# Designing a minibinder against a Nudix hydrolase domain

The target is a Nudix hydrolase domain-containing protein from Mesangiospermae.

Target sequence: MSVLLVWRNCLEDYVSPVSIWHPRAPDGFVSPGCVAVAGYTEPEPDLVHCIAESLVEETQFEDQKVWSAPDSYPWSCHIYQVQSDALHFVGLRQTKEESDWKPKRVRDGPHPQLQSP

Starting binder: LSERDRRIRQNYYSLILINYAAGNPDAARRYLRELRARFGPDAEPSSDSQRGVREAIEELKRLQ

Computed backbone of the complex, before any changes:
């Protein structure tokens, strides 16, 4: 599994360094969203998850954008949350209306927790 | 924590970092409050891989 840099800020702006990464899922798997880390190096593997395609379903992005990079930045980034109960988000180089990205969420489990052990 | 709960917690950490770095500390604090309400003592980042999140959280508390 590998990751792709979506966006980073610049230290010249006197802000805390942050970078946003998108996991590249292997065949048969899907990434439900991005991960942000402090600093500019790739996230540690324990921060990155891809989920079997059979365990996800298509969903929509939330209408309200979380954030977008200022126009003064050389990198475009538009951050949307995925409609789910898991708070996944995706950073896009275009708006969600211009993007071909199809957001996914983990299906609700068919096995609710049993009361007895 | 379950795998699902770890993913949700990590997503909270990511959203805190994004909003903090974007100059939206009120939004970052809102996510922090939700994180703490949901996970209680498990909310606090304890691993070395989460050191940056811990530092951002401490800065958010100091800047209130």
């Amino acid at each position: 599994m590998s990751v792709l840099l979506v966006w980073r800020n610049c230290l010249e702006d006197y802000v805390s360094p942050v970078s946003i990464w998108h996991p590249r899922a292997p065949d048969g798997f899907v990434s439900p969203g991005c991960v942000a880390v402090a600093g500019y190096t790739e996230p540690e593997p324990d921060l990155v998850h891809c989920i079997a395609e059979s365990l996800v379903e298509e969903t929509q992005f939330e209408d309200q954008k979380v954030w977008s990079a200022p126009d003064s930045y050389p990198w475009s980034c538009h951050i949307y949350q995925v409609q789910s109960d898991a708070l996944h988000f995706v950073g896009l180089r275009q708006t969600k209306e211009e993007s071909d990205w199809k957001p996914k969420r983990v299906r609700d489990g068919p096995h609710p927790q049993l009361q007895s052990p | 924590l379950s795998e699902r709960d770890r993913r949700i917690r990590q997503n909270y950490y990511s959203l805190i970092l994004i909003n903090y770095a974007a100059g939206n500390p009120d939004a970052a604090r809102r996510y922090l409050r939700e994180l703490r309400a949901r996970f209680g003592p498990d909310a606090e980042p304890s691993s070395d891989s989460q050191r940056g999140v811990r530092e951002a959280i401490e800065e958010l508390k100091r800047l209130q």

All structures and binding changes here are computed predictions, not laboratory measurements.

## Helix 1 and the target strand around A36

Round 1 introduces Q10M/N19A, which does essentially nothing to predicted binding. Binder Q10 lies against target V35 and L47, while methionine keeps only L47. Position 19 makes no lasting contact as asparagine or alanine. The starting design remains the current lead.

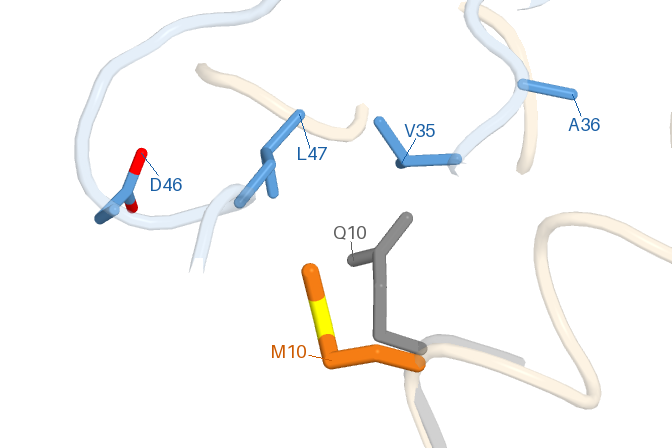
Q10M near target V35 and L47, with the old side chain gray, the new one orange and target residues blue. The close-ups each come from a single predicted structure, whose polar contacts are dashed; some don't hold up in repeat predictions, and the text doesn't count them.

Round 2 brings S14D/N19L/N24E/K61R, and predicted affinity improves. Binder L19 reaches target V66 and W67, a hydrophobic patch that suits leucine, and E24 also settles against W67. Binder D14 keeps serine's hydrogen bond to the target A36 backbone, while R61 makes no steady contact. The new packing is a plausible cause, though no mutation is tested alone. This variant becomes the current lead.

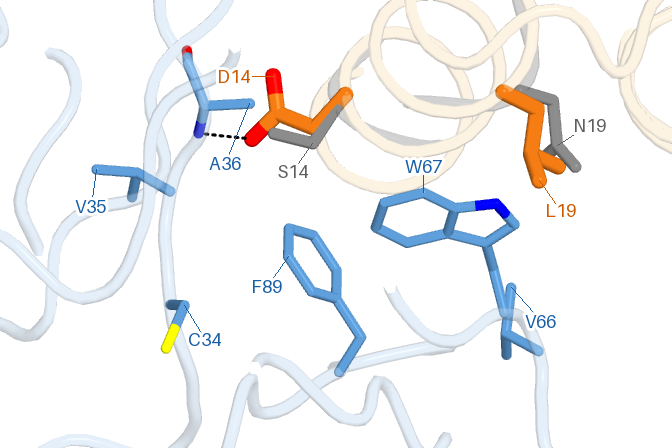
S14D and N19L beside target A36, F89, V66 and W67.

In round 3, Q10I/Y12I/D14L/Y31V has severely compromised predicted affinity. The complex is too uncertain for its contacts to be read. In the current lead, binder D14 and Y31 hydrogen-bond to target A36 and Q81. Leucine and valine side chains cannot do so, which may contribute. The variant is discarded.

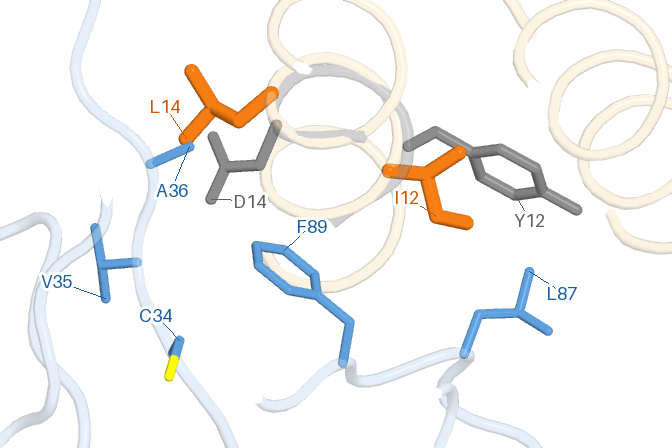
D14L and Y12I with target A36, L87 and F89.

For R4T/L17I in round 4, the computed effect on binding is neutral. Binder T4 gives up arginine's salt bridge to target D85, while I17 adds target A36 and V37 to leucine's contacts with V18 and A38. Either the changes offset each other or neither matters much. The current lead stands.

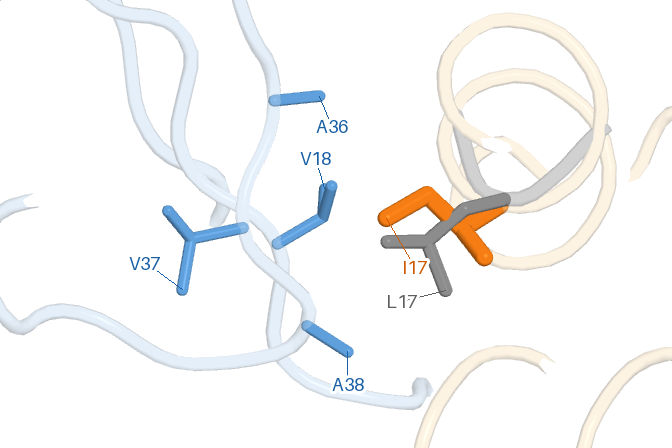
L17I among target V18, A36, V37 and A38.

Round 5's D14S/E44S variant is predicted to bind more tightly than the current lead, and replaces it. Binder S14 keeps the hydrogen bond to target A36 and the packing against F89, and binder position 44 stays out of contact. Binder Q50 now meets target L47, but these small differences do not clearly explain the gain.

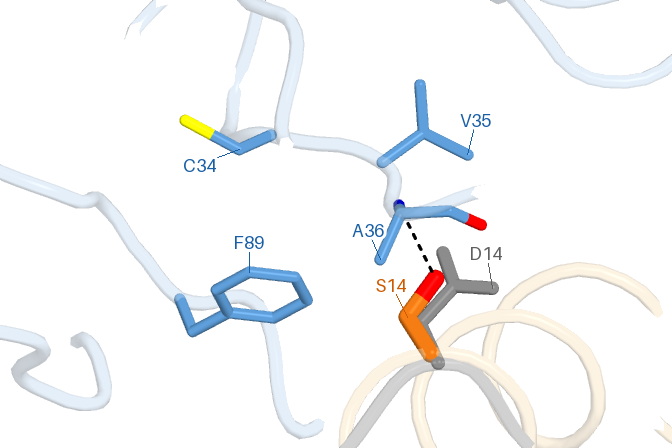
D14S beside target A36 and F89.

## The target's D85 to F89 segment and its neighbors

Round 6 tries R7Y/N11I/Y12I/S14Y, which greatly reduces predicted binding. Binder N11 hydrogen-bonds to target H88 and the A86 backbone. Isoleucine packs in the same place but forms neither bond, and Y14 likewise loses the bond to target A36. Binder Y7 and I12 keep their predecessors' partners, target H49 and L87. Covering polar groups without pairing them is the likely cost, and the variant is dropped.

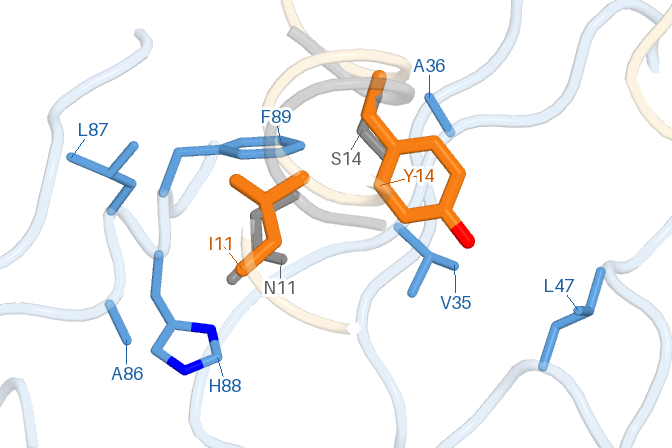
N11I and S14Y with target A36, A86, H88 and F89.

With S2A/I8Q/Y12K/L17F in round 7, modelled affinity worsens sharply, so the current lead stays. Binder Q8 gains a hydrogen bond to the target D85 backbone, and A2 makes no contact. However, K12 sets a charged side chain beside hydrophobic target L87, F17 loses target A36, and binder Y31 loses its bond to target Q81. Any of these could outweigh the new bond.

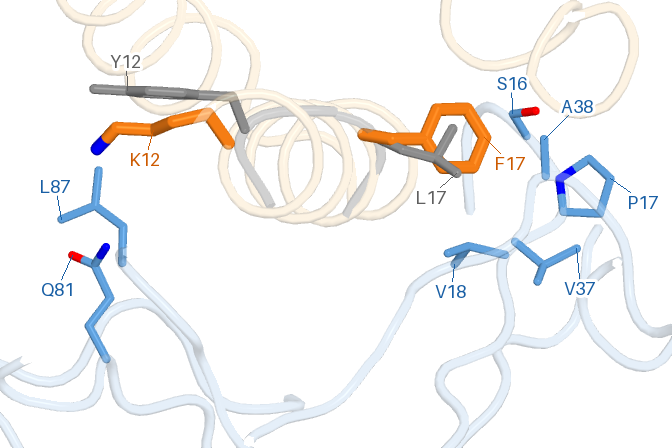
L17F and Y12K near target V18, A38 and L87.

Round 8's R4H/I18V leaves predicted affinity about unaltered and is not kept. Binder I18 spans target I20, A36, I79 and F89, whereas the shorter valine reaches only I20. Binder H4 lies against target D85, A86 and H111, in place of arginine's glancing contacts, and may compensate.

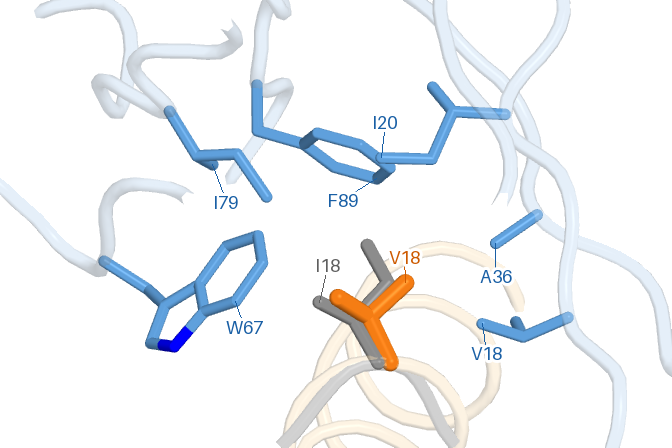
I18V among target I20, A36, I79 and F89.

In round 9, S14D/V53A is favorable for predicted binding and becomes the current lead. Binder D14 retains the bond to target A36 and adds packing on V35, and binder Q10 gains a hydrogen bond to the target L47 backbone. A53, in binder helix 3, has no steady target contact, so any effect is presumably indirect. Swaps in both directions at position 14 accompany gains, so neither serine nor aspartate is shown to be superior.

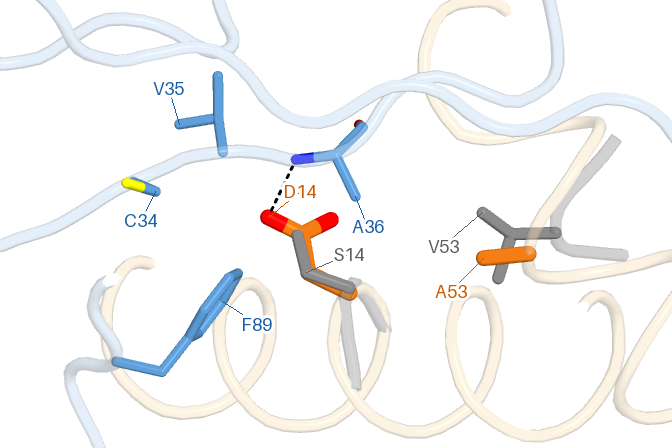
S14D beside target V35, A36 and F89.

## The end of helix 1, near target W67

Round 10's L19F/A22S complex is predicted to be weaker than the current lead's, and is set aside. Binder F19 still rests on target V66 and W67, and S22 adds target Y14 to alanine's W67 contact. Yet binder Q10 and Y31 lose their hydrogen bonds to target L47 and Q81, suggesting that the larger side chains shift how the binder sits.

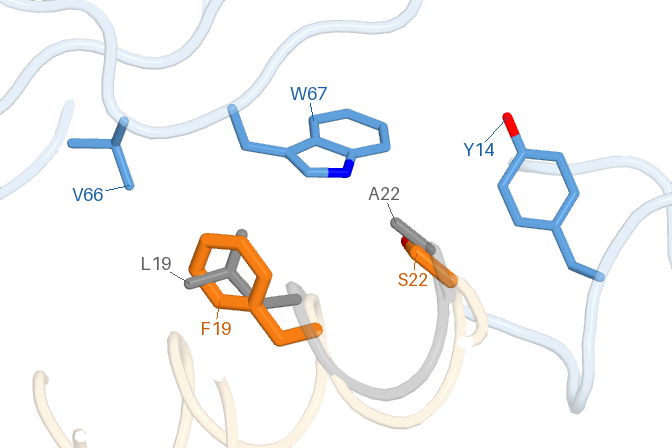
L19F and A22S beside target Y14, V66 and W67.

Round 11 tests A21W/E24D, which reduces predicted binding and is not adopted. Binder A21 touches only target V18. Tryptophan adds V15 and S16, and its backbone hydrogen-bonds to target N9. Binder D24 loses a faint contact with target W67. The contacts do not explain the decline, since the variant gains more than it loses.

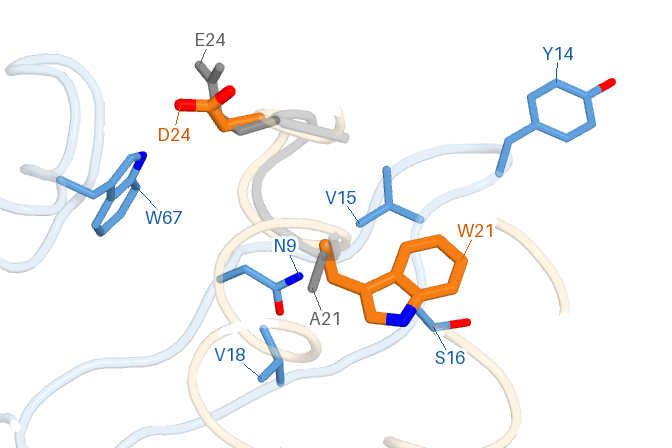
A21W and E24D near target N9, V15, S16, V18 and W67.

Round 12 combines D14N/L19A/A22P/Y31F, and expected affinity falls steeply. Binder N14 only grazes the site around target A36, and A19 pulls away from target V66 and W67. Binder F31 lacks the hydroxyl that bonds to target Q81. Proline at 22 still meets target W67 but may distort the end of the helix. The blame cannot be divided, and the current lead holds.

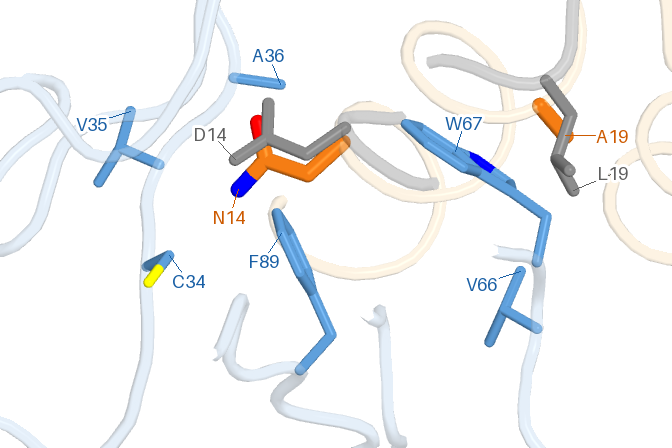
D14N and L19A with target A36, F89, V66 and W67.

## The flanks of helix 1

In round 13, L15M/L17I compromises predicted affinity and is rejected. Binder M15 keeps target F89 but trades L87 for V66 and Q81. Binder I17 retains only target A38, and L19 loses target W67. Because isoleucine packs well in round 4, methionine or the changed background may be responsible.

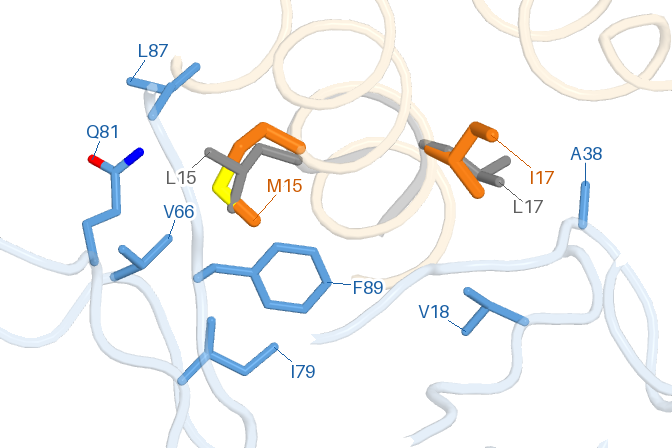
L15M and L17I with target A38, V66, Q81 and F89.

Round 14's E3L/L17F is unfavorable for modelled binding, leaving the current lead in place. Binder position 3 loses only a marginal contact with target H49. Binder F17 keeps target V18 and A38 but loses A36 and V37. Together with round 7, this suggests that a rigid ring fits this surface less well than leucine.

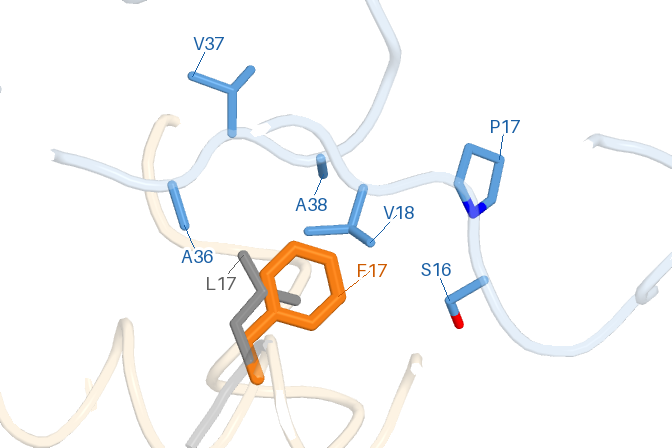
L17F beside target V18, A36, V37 and A38.

Round 15's A21R/A22P/E24N/G52A variant is predicted to bind much less tightly than the current lead and is discarded. Binder R21 leaves target V18 for V15 and S16, while P22, N24 and A52 keep much the same contacts as before. Binder Q10 and R38 lose hydrogen bonds to the target backbone at L47 and D85. As in round 12, proline may disturb the helix.

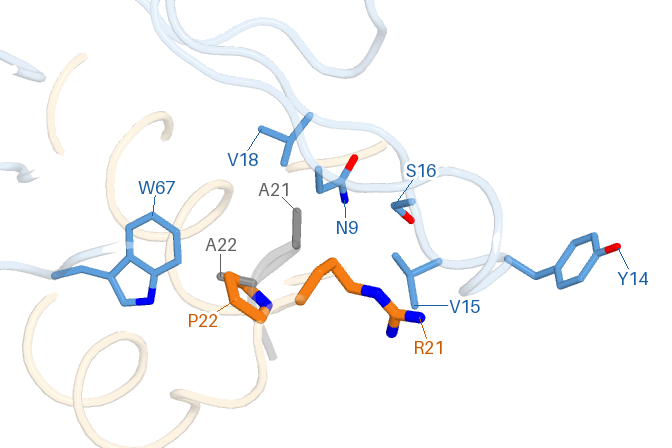
A21R and A22P near target V15, S16, V18 and W67.

In round 16, R4M/G23E makes essentially no difference to predicted binding and is not carried forward. Binder M4 exchanges the salt bridge with target D85 for packing on V106, and E23 just brushes target Y14. As in round 4, the salt bridge appears dispensable.

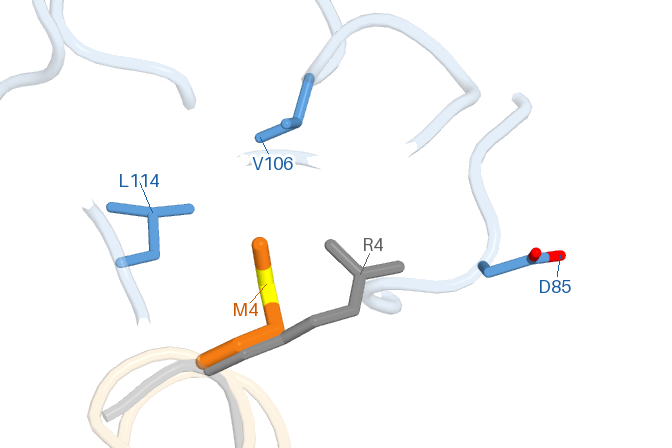
R4M with target D85 and V106.

## The whole interface

The best design is the current lead from round 9, which differs from the start by S14D/N19L/N24E/E44S/V53A/K61R. Its predicted binding is far better than the starting design's, and its interface is modelled with confidence.

Final binder: LSERDRRIRQNYYDLILILYAAGEPDAARRYLRELRARFGPDASPSSDSQRGAREAIEELRRLQ

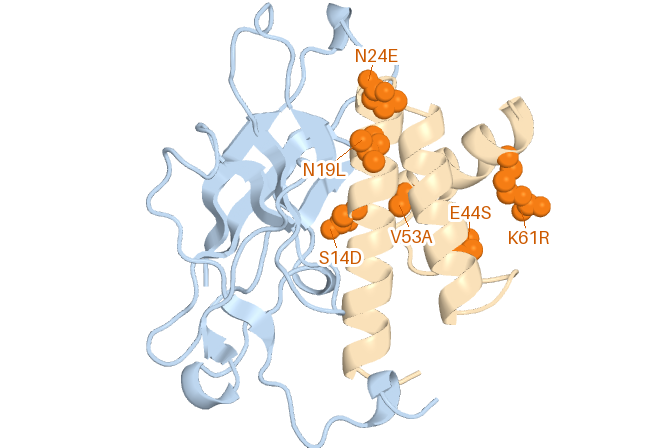
The final complex, with the target pale blue, the binder pale orange and side chains that differ from the start as orange spheres.

The predictions favor a helix that combines aliphatic packing with well-placed hydrogen bonds, although every variant carries several mutations, so each preference is an inference. Binder L15, L17, I18 and L19 cover the hydrophobic surface that includes target V18, I20, V37, V66, W67 and F89, with binder Y12 against target L87. Valine appears tolerable at binder position 18.

Among the binder's polar positions, 11 favors asparagine for target A86 and H88, and 14 favors serine or aspartate for the target A36 backbone. Binder Y31 supplies a hydroxyl for target Q81. Binder Q10 bonds to target L47 in the final model, though methionine is tolerated in the starting background. Positions 21 and 22 fare best as alanine, while position 4 accepts varied side chains.

The predictions argue against hydrophobic replacements at binder positions 11 and 14, phenylalanine at 17 or 19, bulky residues at 21, proline at 22, and loss of the hydroxyl at 31.